Side-chain lessons from a minibinder against a Pleionea immunity protein

Our target is immunity protein 8 of a polymorphic toxin system from Pleionea, or possibly one domain of it: MNDLSLGCADSYPVHDVYTFSDDIERIRVCDHDFEPAIDVHEPAKDGWHGFCLMYHCNLEWCDTEFKIEDLDELIVLLETGAEKAQPSYFDRENCYSLIVFLKEAKSKNRSVSVLKE

We start from this 94-residue minibinder: SEVKKRVVELIKNGDYDEASKVAEEALKEIPFDYNAPPAIAGEYGTLQMLKKLVKVRGSKAYKEKLKRKFKKFAKYIIISEEFLEDVLELMRSL

Predicted complex (target, then binder):
């Protein structure tokens, strides 16, 4: 397991942990590795769609697991969001490691699920 | 919509187990998925947030994190000003 969440506890008294899994591999990140890249994306006029909908209306609030329906969409959200994200606590390097994981899973035609611990 | 107000009232009264139960039962009836329309998604997210608030009520730091997240969430969902103010007041007093 690739666990990028281990350093988060030293800097942040409160944090959440997310595990992204395919059939064989897992990557574990803290909220600061992932959420700022999602949070820069505003909803469309008719609300959130896709991963942002599932994140903002479900995953953000509850300890649950779901399959990522459109891996290409999530990769684009994270790539563009990582370039724009402003918070100083954002670990951009870890976010890119998550992106690499997702791209490798996609290239091997594997499904990816996300679990908030 | 009346369910979320009842959940807020239960939390205000310290009826935490019942608040969680009412919210969970309501969530089972909401057809939330990747295609949920905004009103459905907003209701679902609000009930999930209230459940989480009950869960983390013993942590001041986590409640502050939840309050920041909810303020951002509320800007983008269909929510009455009256209900929004009720929830924010609950988060301050809890």
């Amino acid at each position: 397991m690739n666990d990028l969440s281990l350093g988060c506890a030293d800097s942040y008294p409160v944090h959440d942990v997310y595990t992204f899994s395919d059939d064989i591999e897992r990557i574990r990140v803290c909220d600061h590795d992932f959420e700022p890249a999602i949070d820069v994306h505003e909803p469309a006029k008719d609300g959130w769609h896709g991963f942002c909908l599932m994140y903002h209306c479900n995953l953000e609030w509850c300890d649950t697991e779901f399959k990522i329906e459109d891996l290409d969409e999530l990769i684009v959200l994270l790539e563009t969001g990582a370039e724009k994200a402003q918070p100083s606590y954002f670990d951009r390097e870890n976010c890119y490691s998550l992106i690499v994981f997702l791209k490798e899973a996609k290239s091997k035609n594997r499904s990816v699920s996300v679990l908030k611990e | 919509s009346e369910v979320k107000k009842r959940v807020v009232e239960l939390i205000k009264n310290g009826d935490y187990d019942e608040a969680s139960k009412v919210a969970e039962e309501a969530l089972k009836e909401i057809p939330f998925d990747y295609n949920a329309p905004p009103a459905i998604a907003g209701e679902y997210g609000t009930l999930q947030m209230l459940k989480k608030l009950v869960k983390v009520r013993g942590s001041k730091a986590y409640k502050e994190k939840l309050k920041r997240k909810f303020k951002k969430f509320a800007k983008y969902i269909i929510i009455s000003e009256e209900f929004l103010e009720d929830v924010l007041e609950l988060m301050r007093s809890l």

The site combines a helical stretch of the target, around Leu53 to Cys57, with neighbouring loops and acidic residues such as Asp16, Asp31 and Glu35. The binder meets it with a loop and its third and fourth helices. Nothing here is measured in a lab; every structure and outcome is computed. We compare each design with the current lead, initially the starting sequence.

We begin with Y44A, and predicted affinity for the target falls sharply. Tyr44, in the binder's third helix, rests against the target's Asn58, whereas alanine only grazes Cys57. The small methyl group probably leaves empty the space that the ring filled.

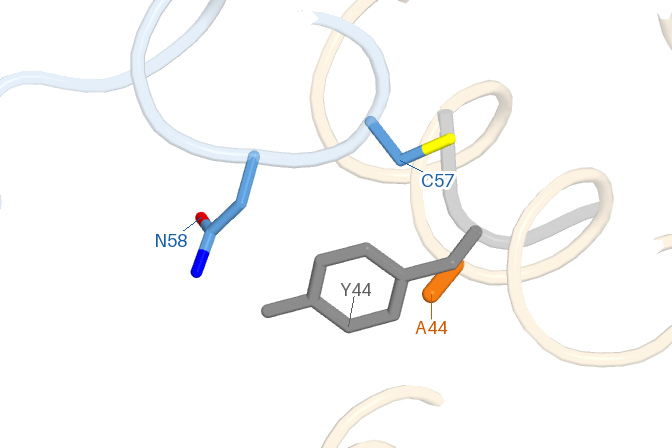
Y44A beside the target's Cys57 and Asn58, with the old side chain gray, the new one orange and target residues blue. In every panel, a dashed line is a polar contact in that particular model; only those that persist from model to model count as bonds in the text.

Q48W, in the same helix, makes the binder bind much worse in the prediction. Like the glutamine, the tryptophan lies against the target's Trp61 and Cys62, and it also reaches Lys116. Elsewhere, binder Tyr34 gains a hydrogen bond to Glu69 but leaves Gly50, and binder Tyr76 leaves the target's Trp48. The bulky ring may push the binder out of position.

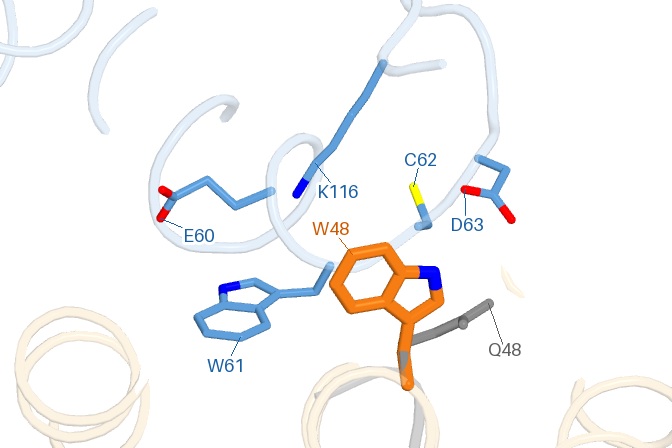
Q48W near the target's Trp61, Cys62 and Lys116, with the old binder laid onto the new pose.

Binding after A36Q is predicted to be far weaker. Either residue at this binder loop position merely brushes the target's Leu53. Binder Tyr34 loses the target's Phe66, and binder Tyr62 trades its hydrogen bond with Asp16 for one with the His15 backbone. These shifts don't clearly explain so large a drop.

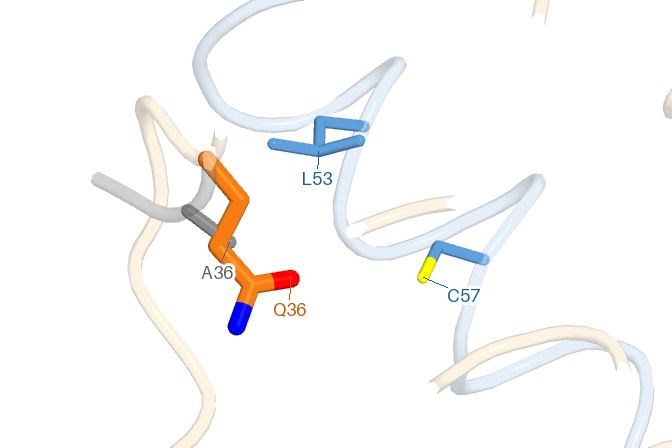
A36Q with the target's Leu53 and Cys57.

With K55Y, computed affinity worsens. Lys55, in the binder's third helix, forms a salt bridge with the target's Asp63. Tyrosine finds no lasting partner, so the likely cost is the lost charge pair.

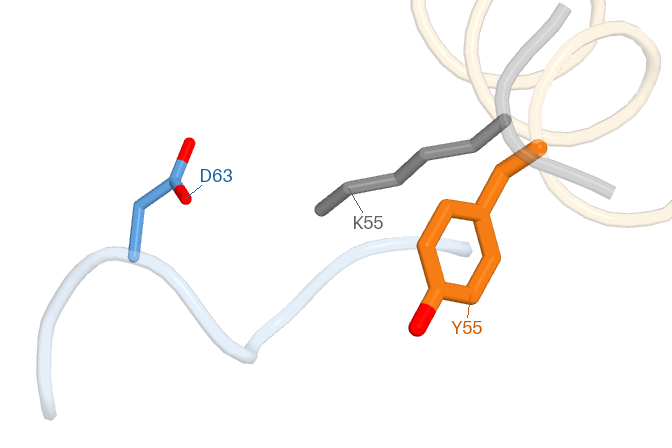
K55Y with the target's Asp63.

Next, L66A makes the design a poorer predicted binder. Leu66, in the fourth helix, sits against the target's Trp61, which alanine scarcely reaches. The binder also loses Tyr62's hydrogen bond to Asp16 and Lys72's salt bridge to Asp39. Leucine's nonpolar bulk may help seat this helix.

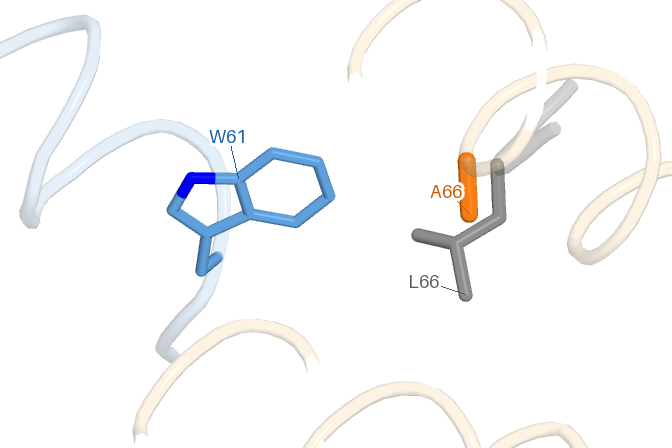
L66A with the target's Trp61.

Modelled binding after K65R is weaker. Lys65, on the same binder helix, pairs with the target's Asp16 and Asp31. Arginine keeps those salt bridges and adds Glu35, but binder Tyr62 loses its hydrogen bond to Asp16. Perhaps the broader charged group crowds its neighbours; extra pairing is evidently no guarantee.

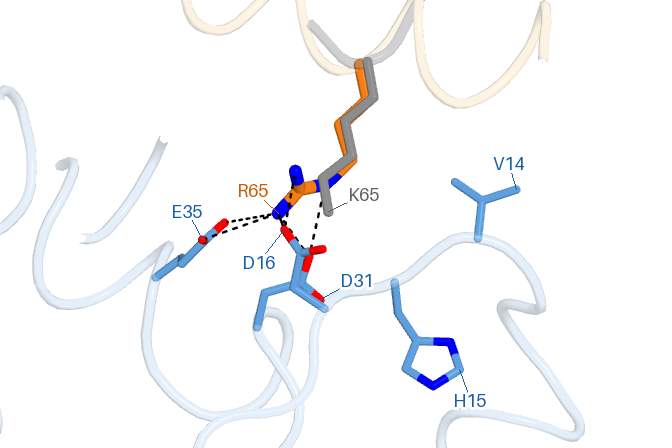
K65R with the target's Asp16, Asp31 and Glu35.

For Y44N, predicted affinity drops steeply. Asparagine hardly reaches the target's Asn58, where the tyrosine rests, and binder Phe32 exchanges its contact with Cys57 for one with Phe66. Together with the alanine design, this suggests that position 44 needs a large side chain.

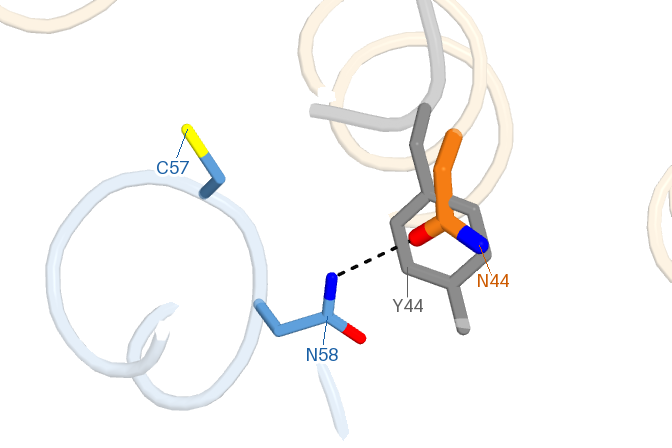
Y44N with the target's Cys57 and Asn58.

L66E is expected to make the binder hold the target less well. Glutamate gives up leucine's packing, only skimming the target's Trp61 and Lys116. Binder Lys69 switches from Glu35 to Asp16, and binder Tyr62 again loses its bond to Asp16. As with alanine, the missing hydrophobic contact is a plausible cause.

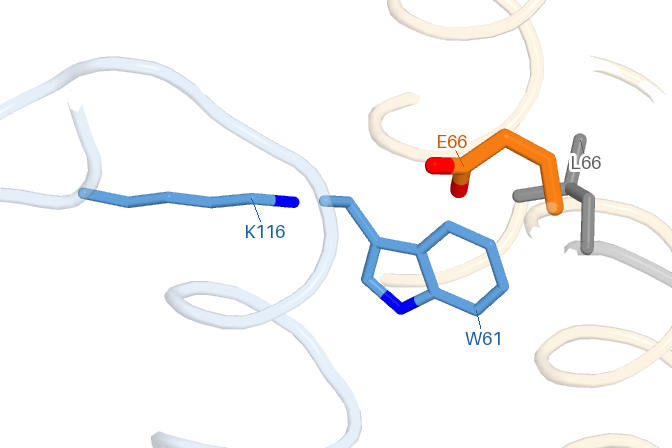
L66E with the target's Trp61 and Lys116.

Binding after F32Y is computed to be much weaker. Phe32, in the binder's loop, nestles among the target's Leu53, Met54, Cys57 and Asn58. With tyrosine, the complex cannot be placed reliably, so we have no new contacts to read. Possibly this largely nonpolar patch cannot accommodate the added hydroxyl.

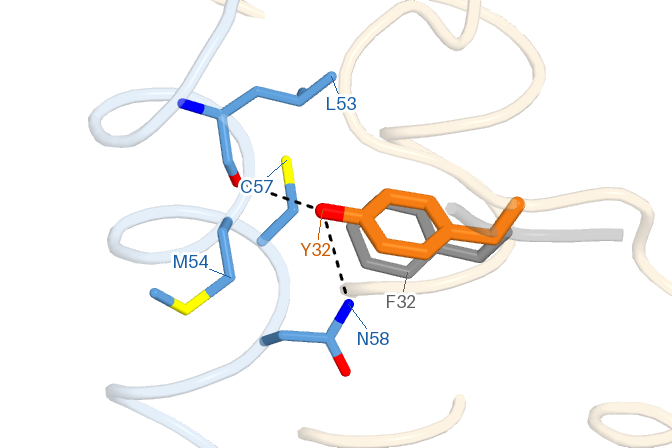
F32Y with the target's Leu53, Met54, Cys57 and Asn58.

With K65P, predicted affinity declines. Proline abandons the salt bridges to the target's Asp16 and Asp31 and lies against Pro13. Binder Lys69 picks up Asp16, but binder Tyr62 loses its bond there. Proline removes the charge and tends to distort helices, and either could matter.

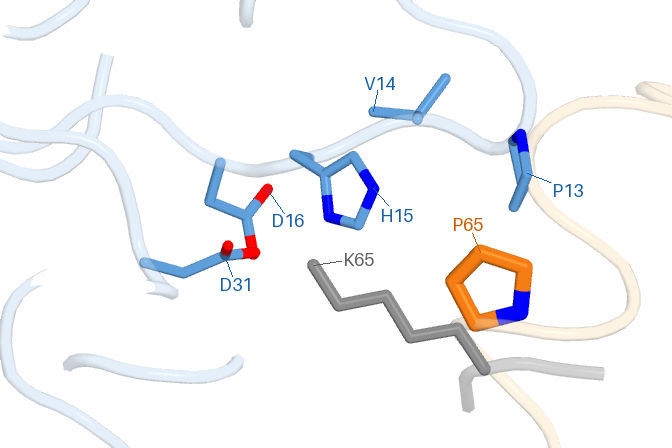
K65P with the target's Pro13, Asp16 and Asp31.

Y34P makes modelled binding far worse. Tyr34, in the binder's loop, lies across the target's Gly50, Met54, Phe66 and Glu69, while the proline design yields no trustworthy arrangement. Proline restricts the backbone and lacks an amide hydrogen, which may not suit this loop.

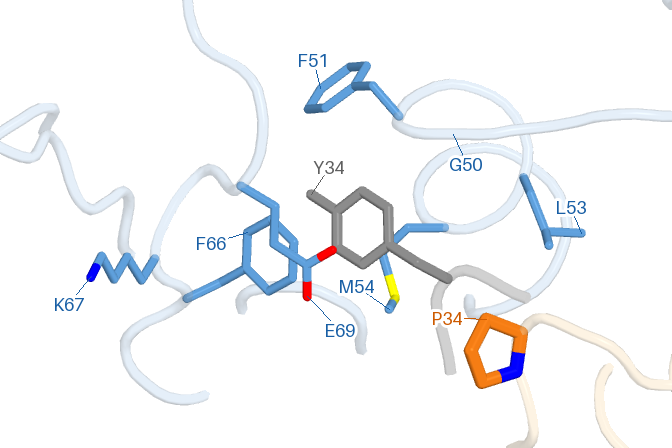
Y34P with the target's Gly50, Met54, Phe66 and Glu69.

Predicted binding after I77M is about the same. Ile77, just beyond the binder's fourth helix, only grazes the target's Trp48. Methionine settles against it, while binder Tyr34 loses Phe66. The gain and loss may cancel, and the current lead keeps its isoleucine.

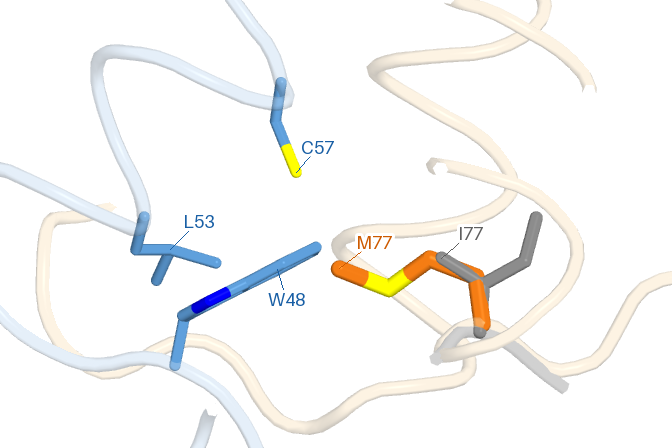
I77M with the target's Trp48.

With P38M, predicted affinity improves. Pro38, in the binder's third helix, has only a glancing contact with the target's Asp46. Methionine reaches Gly47, Trp48 and Leu53, and binder Ala41 now meets Leu53 too. A long, flexible, nonpolar side chain seems to cover surface that proline left unused. This design becomes the current lead.

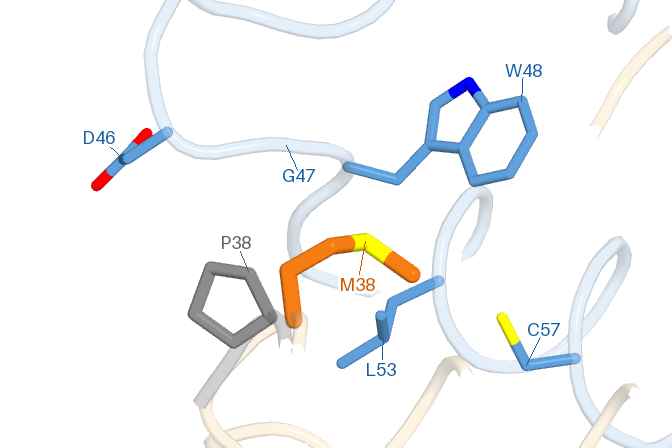
P38M with the target's Asp46, Gly47, Trp48 and Leu53.

On that background, Y34S makes the binder bind better in the prediction. In the current lead, Tyr34 covers the target's Gly50, Phe51, Met54, Phe66 and Glu69, and hydrogen-bonds to the Glu69 backbone. Serine gives up the phenylalanines but stays against Gly50 and Met54, hydrogen-bonds to Glu69, and forms a backbone-to-backbone hydrogen bond with Gly50. A small residue probably lets the loop sit closer, with a backbone freedom that proline lacks. The current lead now carries P38M+Y34S.

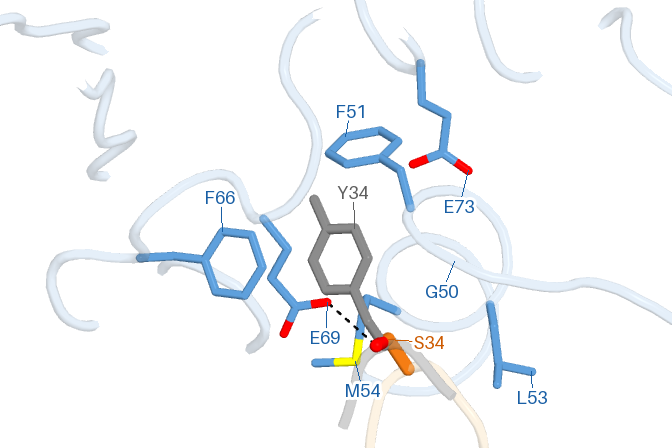
Y34S with the target's Gly50, Phe51, Met54, Phe66 and Glu69.

Binding after K69I is predicted to be weaker. In the current lead, Lys69 of the fourth helix forms a salt bridge with the target's Glu35. Isoleucine leans on Glu60 and Trp61 instead, and binder Lys72 pairs with Glu60. These gains apparently cannot replace the original charge pair.

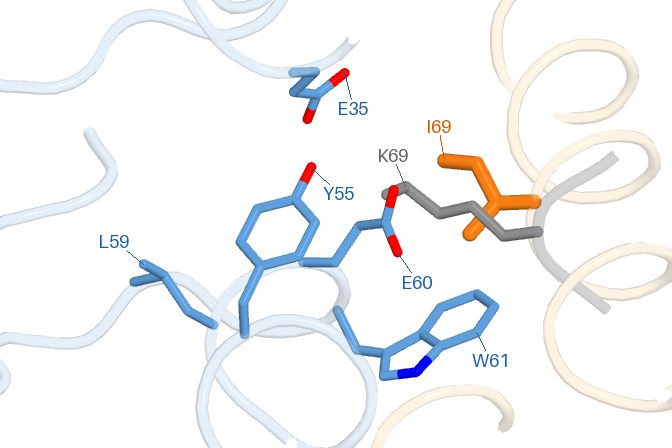
K69I with the target's Glu35, Glu60 and Trp61.

For K69Y, computed affinity is also lower. Tyrosine hydrogen-bonds to the target's Glu35 and presses against it, Glu60 and Trp61, but it cannot form lysine's salt bridge. Both substitutions here point to the value of positive charge.

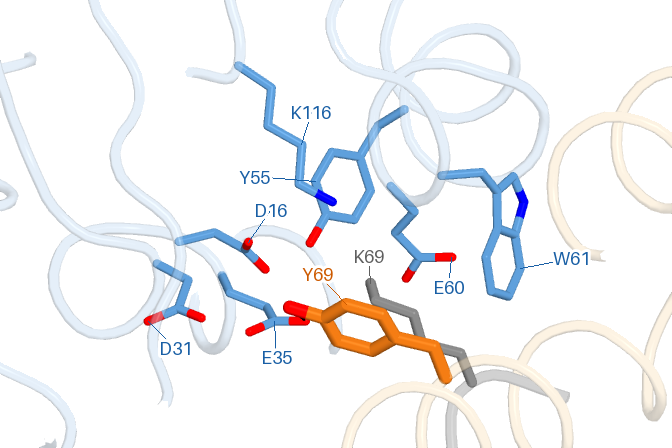
K69Y with the target's Glu35, Glu60 and Trp61.

K65V leaves the binder with poorer predicted binding. In the current lead, Lys65 bridges the target's Asp16, Asp31 and Glu35, while valine simply rests on Val14. Losing the charge likely hurts, though the arginine design suggests that lysine's slender shape matters too.

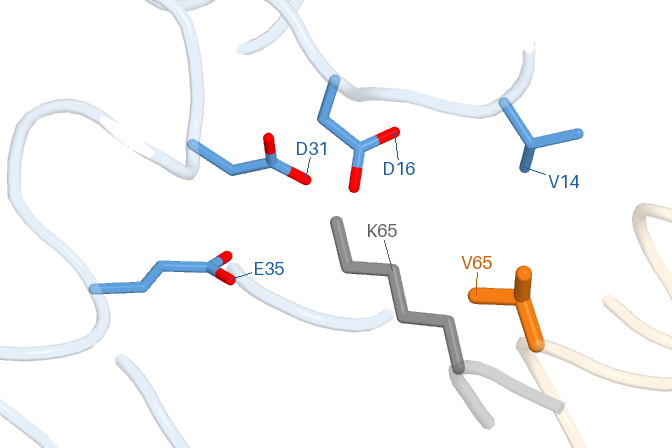
K65V with the target's Val14, Asp16, Asp31 and Glu35.

Modelled binding after M49S is far weaker. Met49, in the current lead's third helix, lies against the target's Leu59, whereas serine contacts Trp61. Binder Lys72 and Ile78 gain contact with the target's Trp48, but binder Ser34 loses Gly50, backbone bond included, and binder Phe73 leaves Cys57. Methionine may therefore steady the whole arrangement.

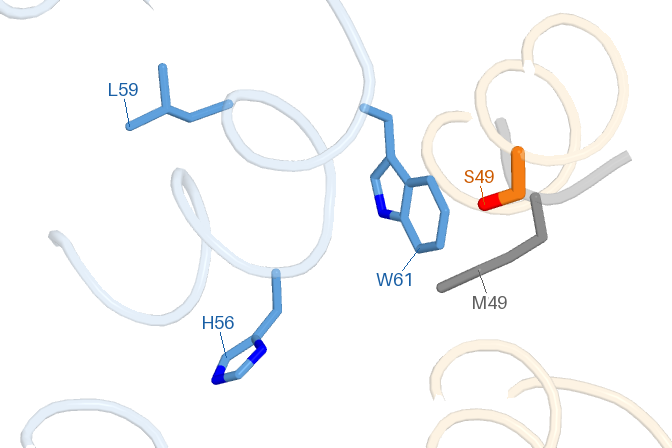
M49S with the target's Leu59 and Trp61.

The best design overall carries P38M+Y34S. It is predicted to bind far better than the start, with a confidently modelled interface, and reads: SEVKKRVVELIKNGDYDEASKVAEEALKEIPFDSNAPMAIAGEYGTLQMLKKLVKVRGSKAYKEKLKRKFKKFAKYIIISEEFLEDVLELMRSL

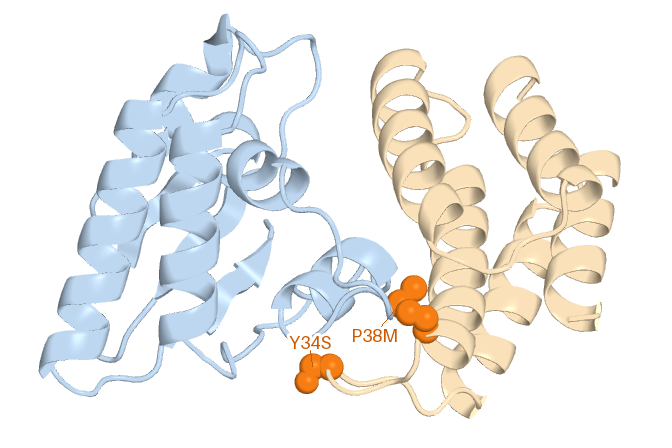
The final complex, with the target pale blue, the binder pale orange and the side chains that differ from the start as orange spheres.

So what does this target want? The predictions favor nonpolar cover for its Trp48 and the stretch from Leu53 to Leu59. On the binder, that means phenylalanine at 32, methionine at 38 and 49, and a large ring at 44. Binder Phe73 and Tyr76 also lie against Trp48, though neither is tested by substitution. At binder position 34, the predictions favor a small polar serine that allows backbone pairing with the target's Gly50.

Opposite the target's acidic Asp16, Asp31 and Glu35, they favor lysines at binder positions 65 and 69. They also favor keeping the binder's Ala36, Gln48, Lys55 and Leu66, although those are tested only on the starting design.

The things to avoid, by these predictions, are shrinking the binder's residues at 44, 49 or 66, adding a hydroxyl at 32 or bulk at 36 or 48, putting proline at 34 or 65, and trading away these lysines, even for arginine at 65. An added contact is worth judging by what it displaces elsewhere.